# Minibinder variants against a DUF6883 domain protein

A tyrosine on one of the target's helices is the landmark of this site, with alanines, an aspartate and a methionine following it along the helix and loops on either side. The target is a DUF6883 domain-containing protein from Planctomycetota, and the design is a 90-residue helical minibinder.

Target sequence: MPIPDAERAVVDDAKVRDYLLNLGHPDGGSKAIWFHSLGYTRDDWHYLAADLLAIAMNCDGFDTETTRFGVKYKASGSVGRPNHYPGLVRTVWIVEDNDPPRLVTAYPDDKQ

Starting binder: DEDEIKQDEEWLSKVLKLFAYLDPDSQRVIELVIEDFANSKFRGVLKKILKKLDLKTLKMMEKFMKKDPHFKNGLKVVREAIKEVEKEEQ

Predicted structure:
């Protein structure tokens, strides 16, 4: 079951380029190291964005967390560039009011 | 290199199929993918996979991509795919 309203999902380019793929980011650098090991680069941020959108659209279920700002949806999927070993990523999306789901973060999913 | 091409084909097929279902803001991500492949040695792979999409989706891609000159090379490949699909359906 896809994330609700997944076709409207938004992946902000700054979130991917300047956080998830930014090796120098004080909070995101370890995530960036991991995504780079899967073949993603900052200059080609749109490839990771496309794979994250595919998770929202194609995931088989999700977890929810209600917050005071909205509902978070958490879904996992396999990502990685061709010719790299894939990794399992956990994505977090937030829906505020009637707004589209917006990517909050993504990180390695340590589940088997 | 044949294994490398096959993996790119599989990835492109997955990603390009999303286009018809996404809102325009997210379609832009797919348009960037199309443009990048059109500017690379994988231009032929891009056209091969585009030709597997239905004509309605291809014409939607053309409609949105022609509005932004950033997508000029990807637009050319989409138009080639349209022409070839139309010829094959005639």
């Amino acid at each position: 079951m896809p994330i609700p309203d997944a076709e409207r999902a938004v992946v902000d380019d700054a979130k991917v380029r300047d956080y998830l793929l930014n090796l120098g980011h004080p909070d995101g650098g370890s995530k960036a190291i991991w995504f780079h090991s899967l073949g993603y680069t900052r200059d080609d941020w749109h490839y990771l964005a496309a794979d994250l959108l595919a998770i929202a659209m194609n995931c088989d279920g999700f977890d929810t967390e209600t917050t005071r700002f909205g509902v978070k949806y958490k879904a996992s999927g396999s990502v990685g560039r061709p010719n790299h070993y894939p990794g399992l990523v956990r994505t977090v999306w937030i829906v505020e009011d009637n707004d589209p789901p917006r990517l909050v973060t993504a990180y390695p999913d340590d589940k088997q | 290199d044949e294994d490398e091409i096959k993996q790119d084909e599989e990835w492109l097929s997955k990603v390009l199929k999303l286009f018809a279902y996404l809102d325009p803001d997210s379609q832009r991500v797919i348009e960037l993918v199309i443009e990048d492949f059109a500017n690379s040695k994988f231009r032929g792979v891009l056209k091969k996979i585009l030709k597997k999409l239905d004509l309605k989706t291809l014409k939607m891609m053309e409609k949105f991509m022609k509005k932004d000159p950033h997508f000029k090379n990807g637009l050319k490949v989409v138009r080639e795919a349209i022409k070839e699909v139309e010829k094959e359906e005639q």

That tyrosine, target Y47, starts out surrounded by binder W11 from helix 1 and binder V33, D36 and F37 from helix 2. All structures and binding effects here are computed, not measured. Each step edits the reference, meaning the best design so far.

Step 1. Against the reference, L22F + V33N likely loses heavily on binding. Binder L22, in the loop after helix 1, lies against target E7 and M57, and binder V33 against target Y47. The variant has no reliable modelled placement. A bulkier loop residue or a polar amide beside the tyrosine ring could each be responsible.

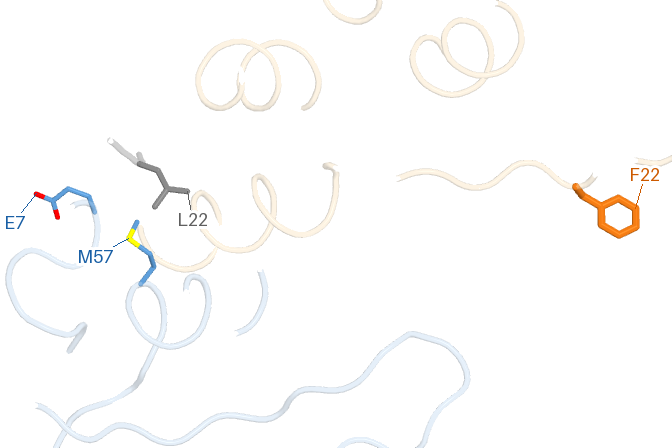
L22F overlaid on the reference pose near target E7 and M57, with the old side chain gray, the new one orange and target residues blue. In every panel, a dashed line is a polar contact in that particular model; a bond that most other predictions lack is treated as absent in the text.

Step 2. Introduced into the binder, Q7H gives a lower predicted affinity. On helix 1, the glutamine rests on target P82 and hydrogen-bonds to the backbone of target N83. Histidine keeps the proline contact but drops the hydrogen bond, which may explain the cost.

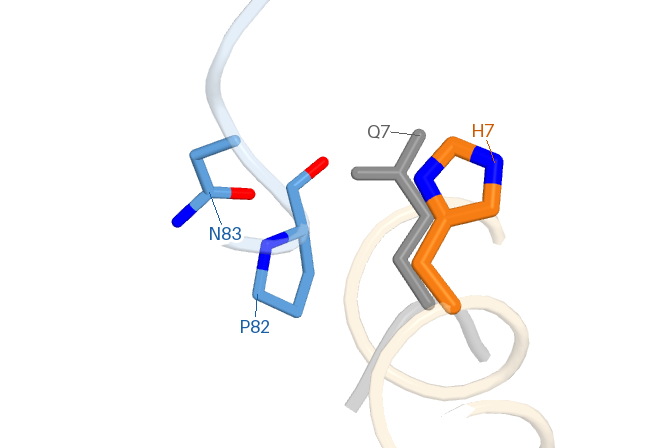
Q7H beside target P82 and N83.

Step 3. The predicted effect of V15H on binding is strongly detrimental. Binder V15, on helix 1, meets target A50, and the variant cannot be placed with confidence. An alanine lets a neighbouring helix come close, probably too close for a polar ring.

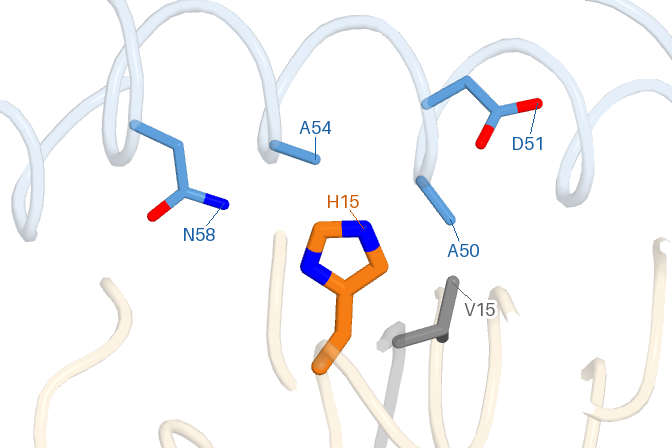
V15H overlaid on the reference pose, with target A50, D51, A54 and N58.

Step 4. As far as binding the target goes, I49Q is predicted to be beneficial. Neither side chain at this helix 3 position touches the target consistently, so the contacts do not explain the gain. The edit is carried forward.

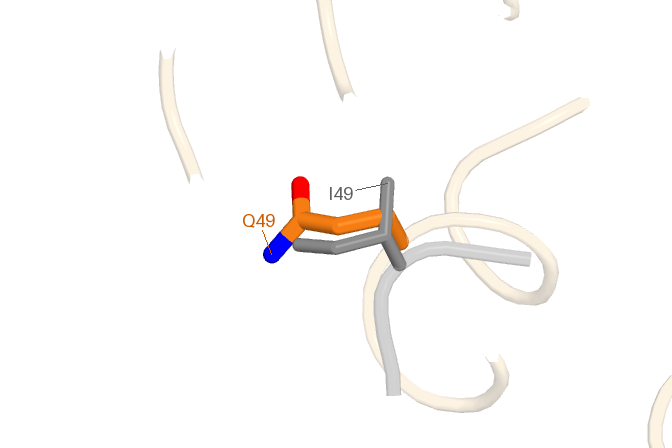
I49Q, with no target residue near enough to draw.

Step 5. W11Y + Y21N likely binds far more weakly than the reference. Binder W11 spans target Y47, D51 and P82 and hydrogen-bonds to D51. Tyrosine bonds to the Y47 backbone instead and leaves P82, as does binder D8. Further along helix 1, binder Y21 leans on target M57, whereas asparagine only grazes M57 and E7. Binder V33 picks up target H46, but either edit could outweigh that.

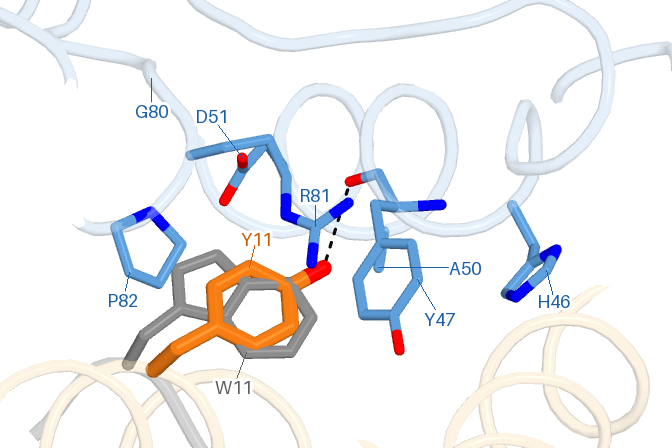
W11Y among target residues including Y47, D51 and P82.

Step 6. With V15S in the binder, predicted affinity is severely compromised. Serine hardly reaches target A50, which valine covers. Taken with the histidine result, this suggests a need for a compact, nonpolar side chain that fills the gap.

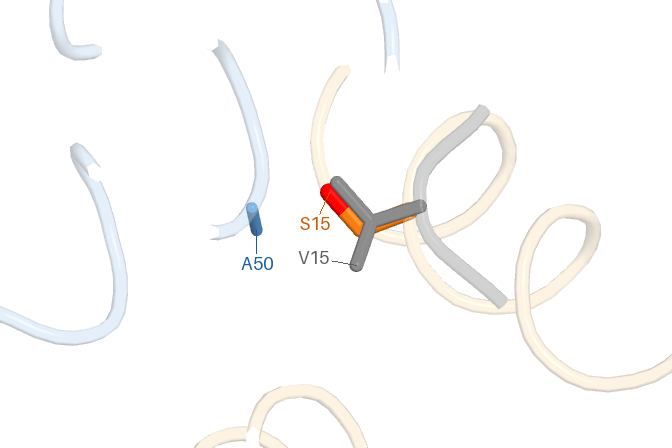
V15S opposite target A50.

Step 7. The modelled effect of Y21I + L32P on binding is detrimental. Isoleucine preserves the contact with target M57. On helix 2, binder L32 covers target W45 and H46, while proline reaches only H46. Binder V15, S26 and V29 also lose touch with target A50, L53 and H46, respectively. Proline may distort the helix, although the edits are not tested separately.

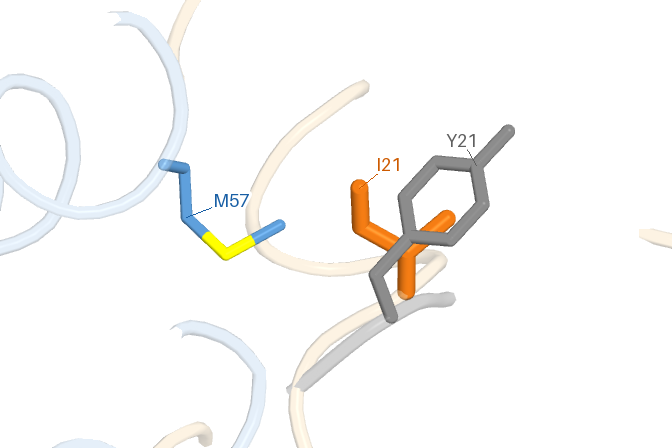
Y21I next to target M57.

Step 8. For binding the target, D8H + D23N is predicted to be highly beneficial. On helix 1, histidine sits against target P82 as the aspartate does, though binder W11 loses that proline. In the binder's loop, N23 retains the main-chain hydrogen bond with target E7 and the contact with target R8, and adds hydrogen bonds to the backbone of target E7, R8 and A9. Unlike aspartate, asparagine can donate to backbone carbonyls, a plausible reason for the gain, but the credit belongs to the pair. Both edits join the reference.

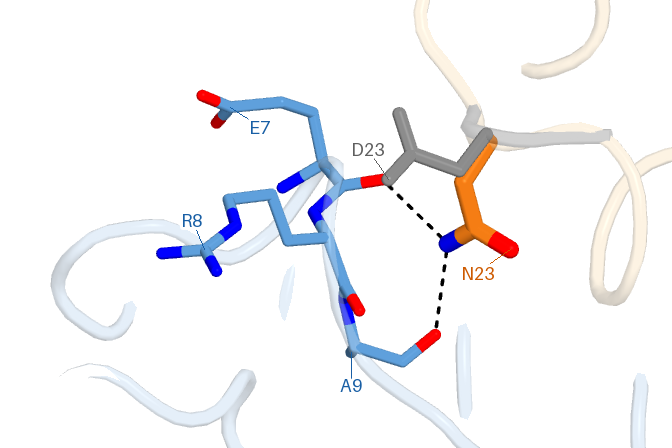
D23N alongside target E7, R8 and A9.

Step 9. Against the reference, W11Y + V29Y likely loses by a wide margin. This time binder Y11 keeps the hydrogen bond to target D51, exchanging target A50 for P82. On helix 2, binder V29 nestles among target H46, A49, A50 and L53. Its replacement gives up A50, extends to target W45, and hydrogen-bonds to target D13 and the backbone of target V11. Binder V15 also leaves A50, so the new bonds may come at the expense of a close fit around that alanine.

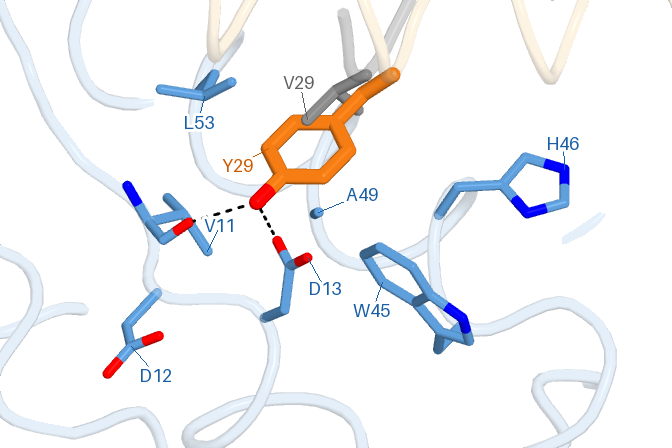
V29Y with target residues including V11, D13, W45 and H46.

Step 10. Introducing W11N + V33T sharply reduces the expected affinity. No dependable pose emerges, so the new contacts are unknown. Binder W11 and V33 both flank target Y47, and more polar replacements, one much smaller, probably cover its ring poorly.

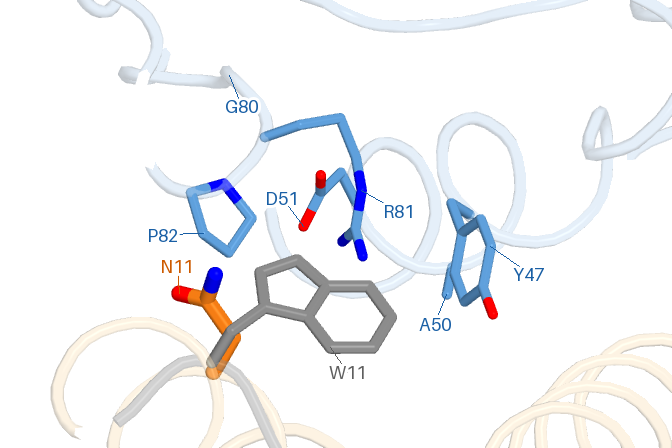
W11N overlaid on the reference pose, near target Y47, A50, D51 and P82.

Step 11. The computed effect of W11F + N23I on binding is strongly detrimental. Phenylalanine still touches target Y47, A50 and D51 but has no donor for D51. Isoleucine keeps the main-chain bond to target E7 and the contact with target R8, yet forfeits asparagine's additional backbone bonds. Binder D36 also loses a hydrogen bond to target H46. Both edits remove side-chain donors, suggesting that packing alone is insufficient at one or both positions.

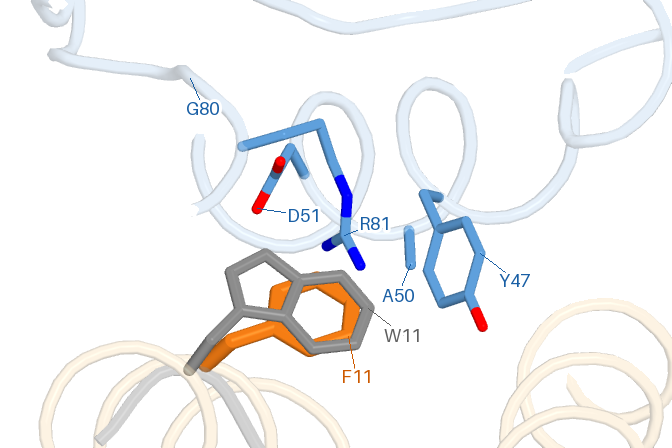
W11F facing target Y47, A50 and D51.

Step 12. As far as predicted binding goes, Q7S is about neutral. Serine stays on target P82 and hydrogen-bonds to target N83 in place of glutamine's bond to that residue's backbone, while binder W11 regains P82. Set beside Q7H, this suggests that a bond to N83 matters more than side-chain length. The reference keeps Q7.

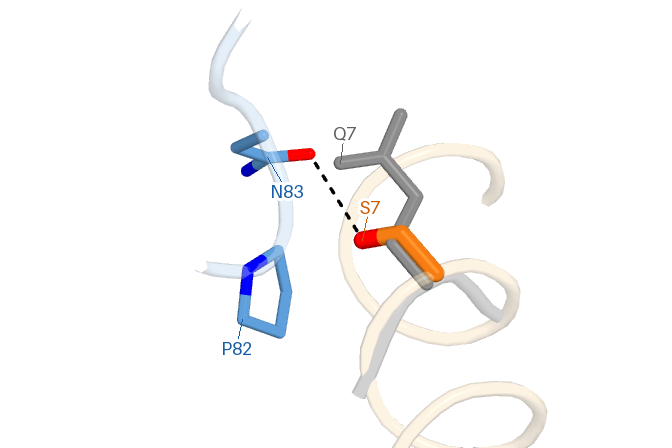
Q7S beside target P82 and N83.

Step 13. L18K likely falls far behind the reference on binding. Binder L18, on helix 1, covers target A54 and M57, and the lysine variant finds no convincing bound arrangement. Burying a charge against this nonpolar patch is probably costly.

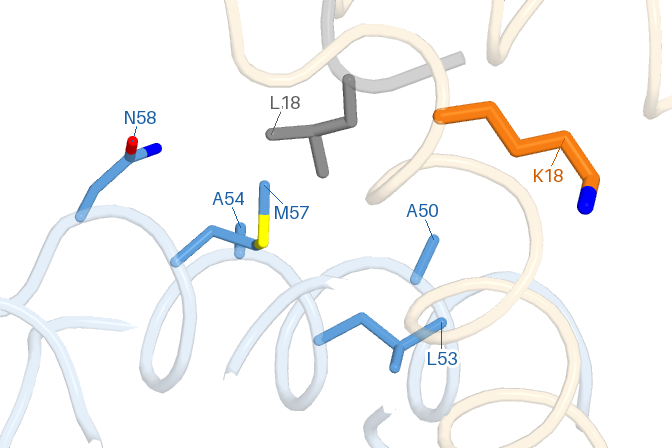
L18K overlaid on the reference pose, near target L53, A54 and M57.

Step 14. Introduced into the binder, E4V + D25Q improves the predicted affinity. Valine, early in helix 1, maintains glutamate's contact with target N83. On helix 2, binder D25 has no stable target partner, whereas glutamine reaches target V10. Binder Y21 meanwhile slips off target M57. The added contact or the removal of negative charge could be helping, and both edits are carried forward.

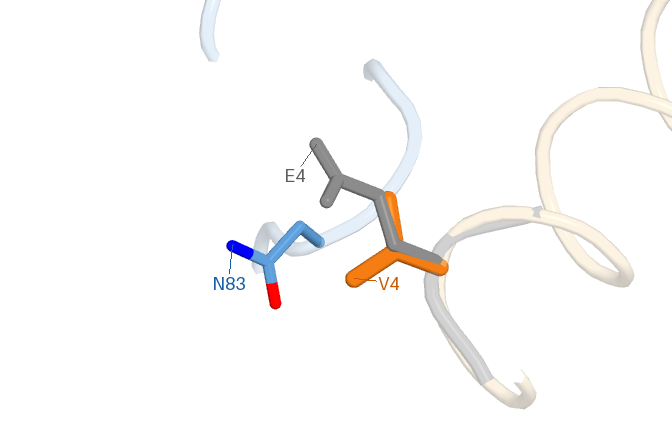
E4V next to target N83.

Step 15. The predicted effect of W11Y alone is detrimental. Tyrosine remains against target Y47 and D51, but loses target A50 and trades the D51 hydrogen bond for one to the Y47 backbone. Tryptophan appears to combine broad coverage with a well-placed donor better than any replacement tried.

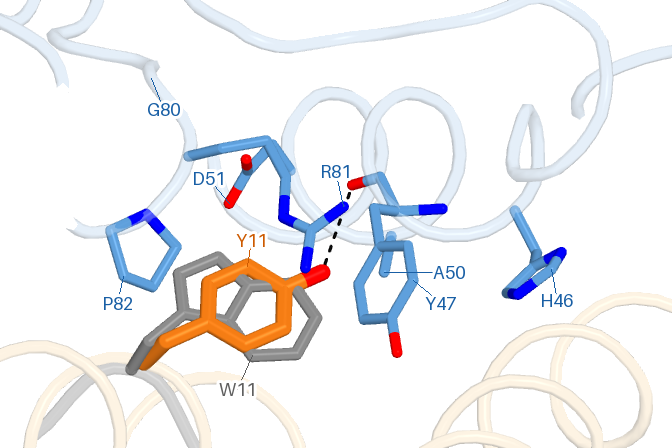
W11Y with target residues including Y47, A50 and D51.

Step 16. For binding the target, V15L + V29M is expected to be very detrimental. Both binder valines touch target A50, from helices 1 and 2, and the variant yields no trustworthy pose. The replacements are still nonpolar, so excess length or altered shape at either position is the likelier problem.

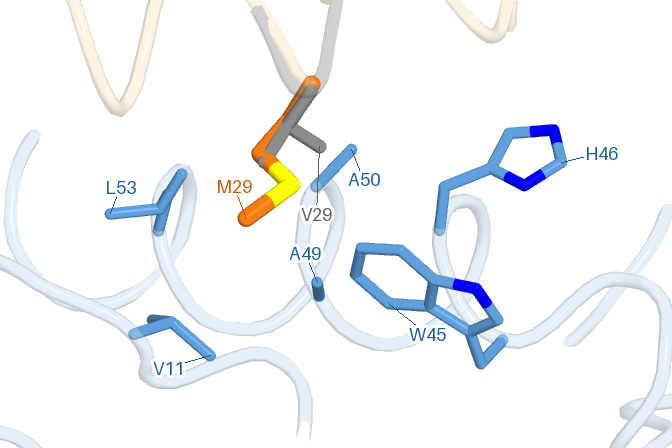
V29M overlaid on the reference pose, near target H46, A49, A50 and L53.

The best design overall carries E4V + D8H + D23N + D25Q + I49Q. It has a confidently modelled interface and is predicted to bind far better than the start.

Final binder: DEDVIKQHEEWLSKVLKLFAYLNPQSQRVIELVIEDFANSKFRGVLKKQLKKLDLKTLKMMEKFMKKDPHFKNGLKVVREAIKEVEKEEQ

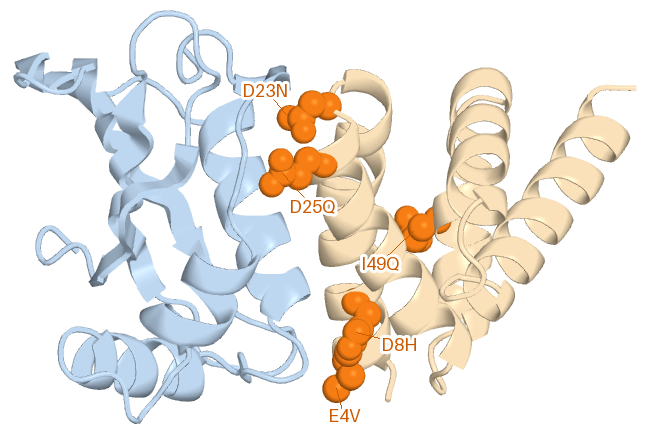
The final complex, with the target pale blue, the binder pale orange and side chains that differ from the start as orange spheres.

The predictions favor a binder whose first two helices fit closely around the target's alanine-rich helix. That means compact valines at binder positions 15 and 29 around target A50, leucine at binder 18 over target A54 and M57, and tryptophan at binder 11 to cover target Y47 and donate to target D51, which also forms a salt bridge with binder K14. Binder L32 and V33 extend the nonpolar surface over target W45, H46 and Y47, though they, like V29, are tested only in paired edits.

At the edges, the predictions favor neutral polar side chains: asparagine at binder 23 for the backbone of target E7 to A9, glutamine at binder 25 beside target V10, and glutamine or serine at binder 7 for target N83. Support for the first two also comes from paired edits. The predictions argue against charge or polarity on the nonpolar patch, extra bulk around target A50, smaller substitutes for binder W11 and, less certainly, proline in helix 2.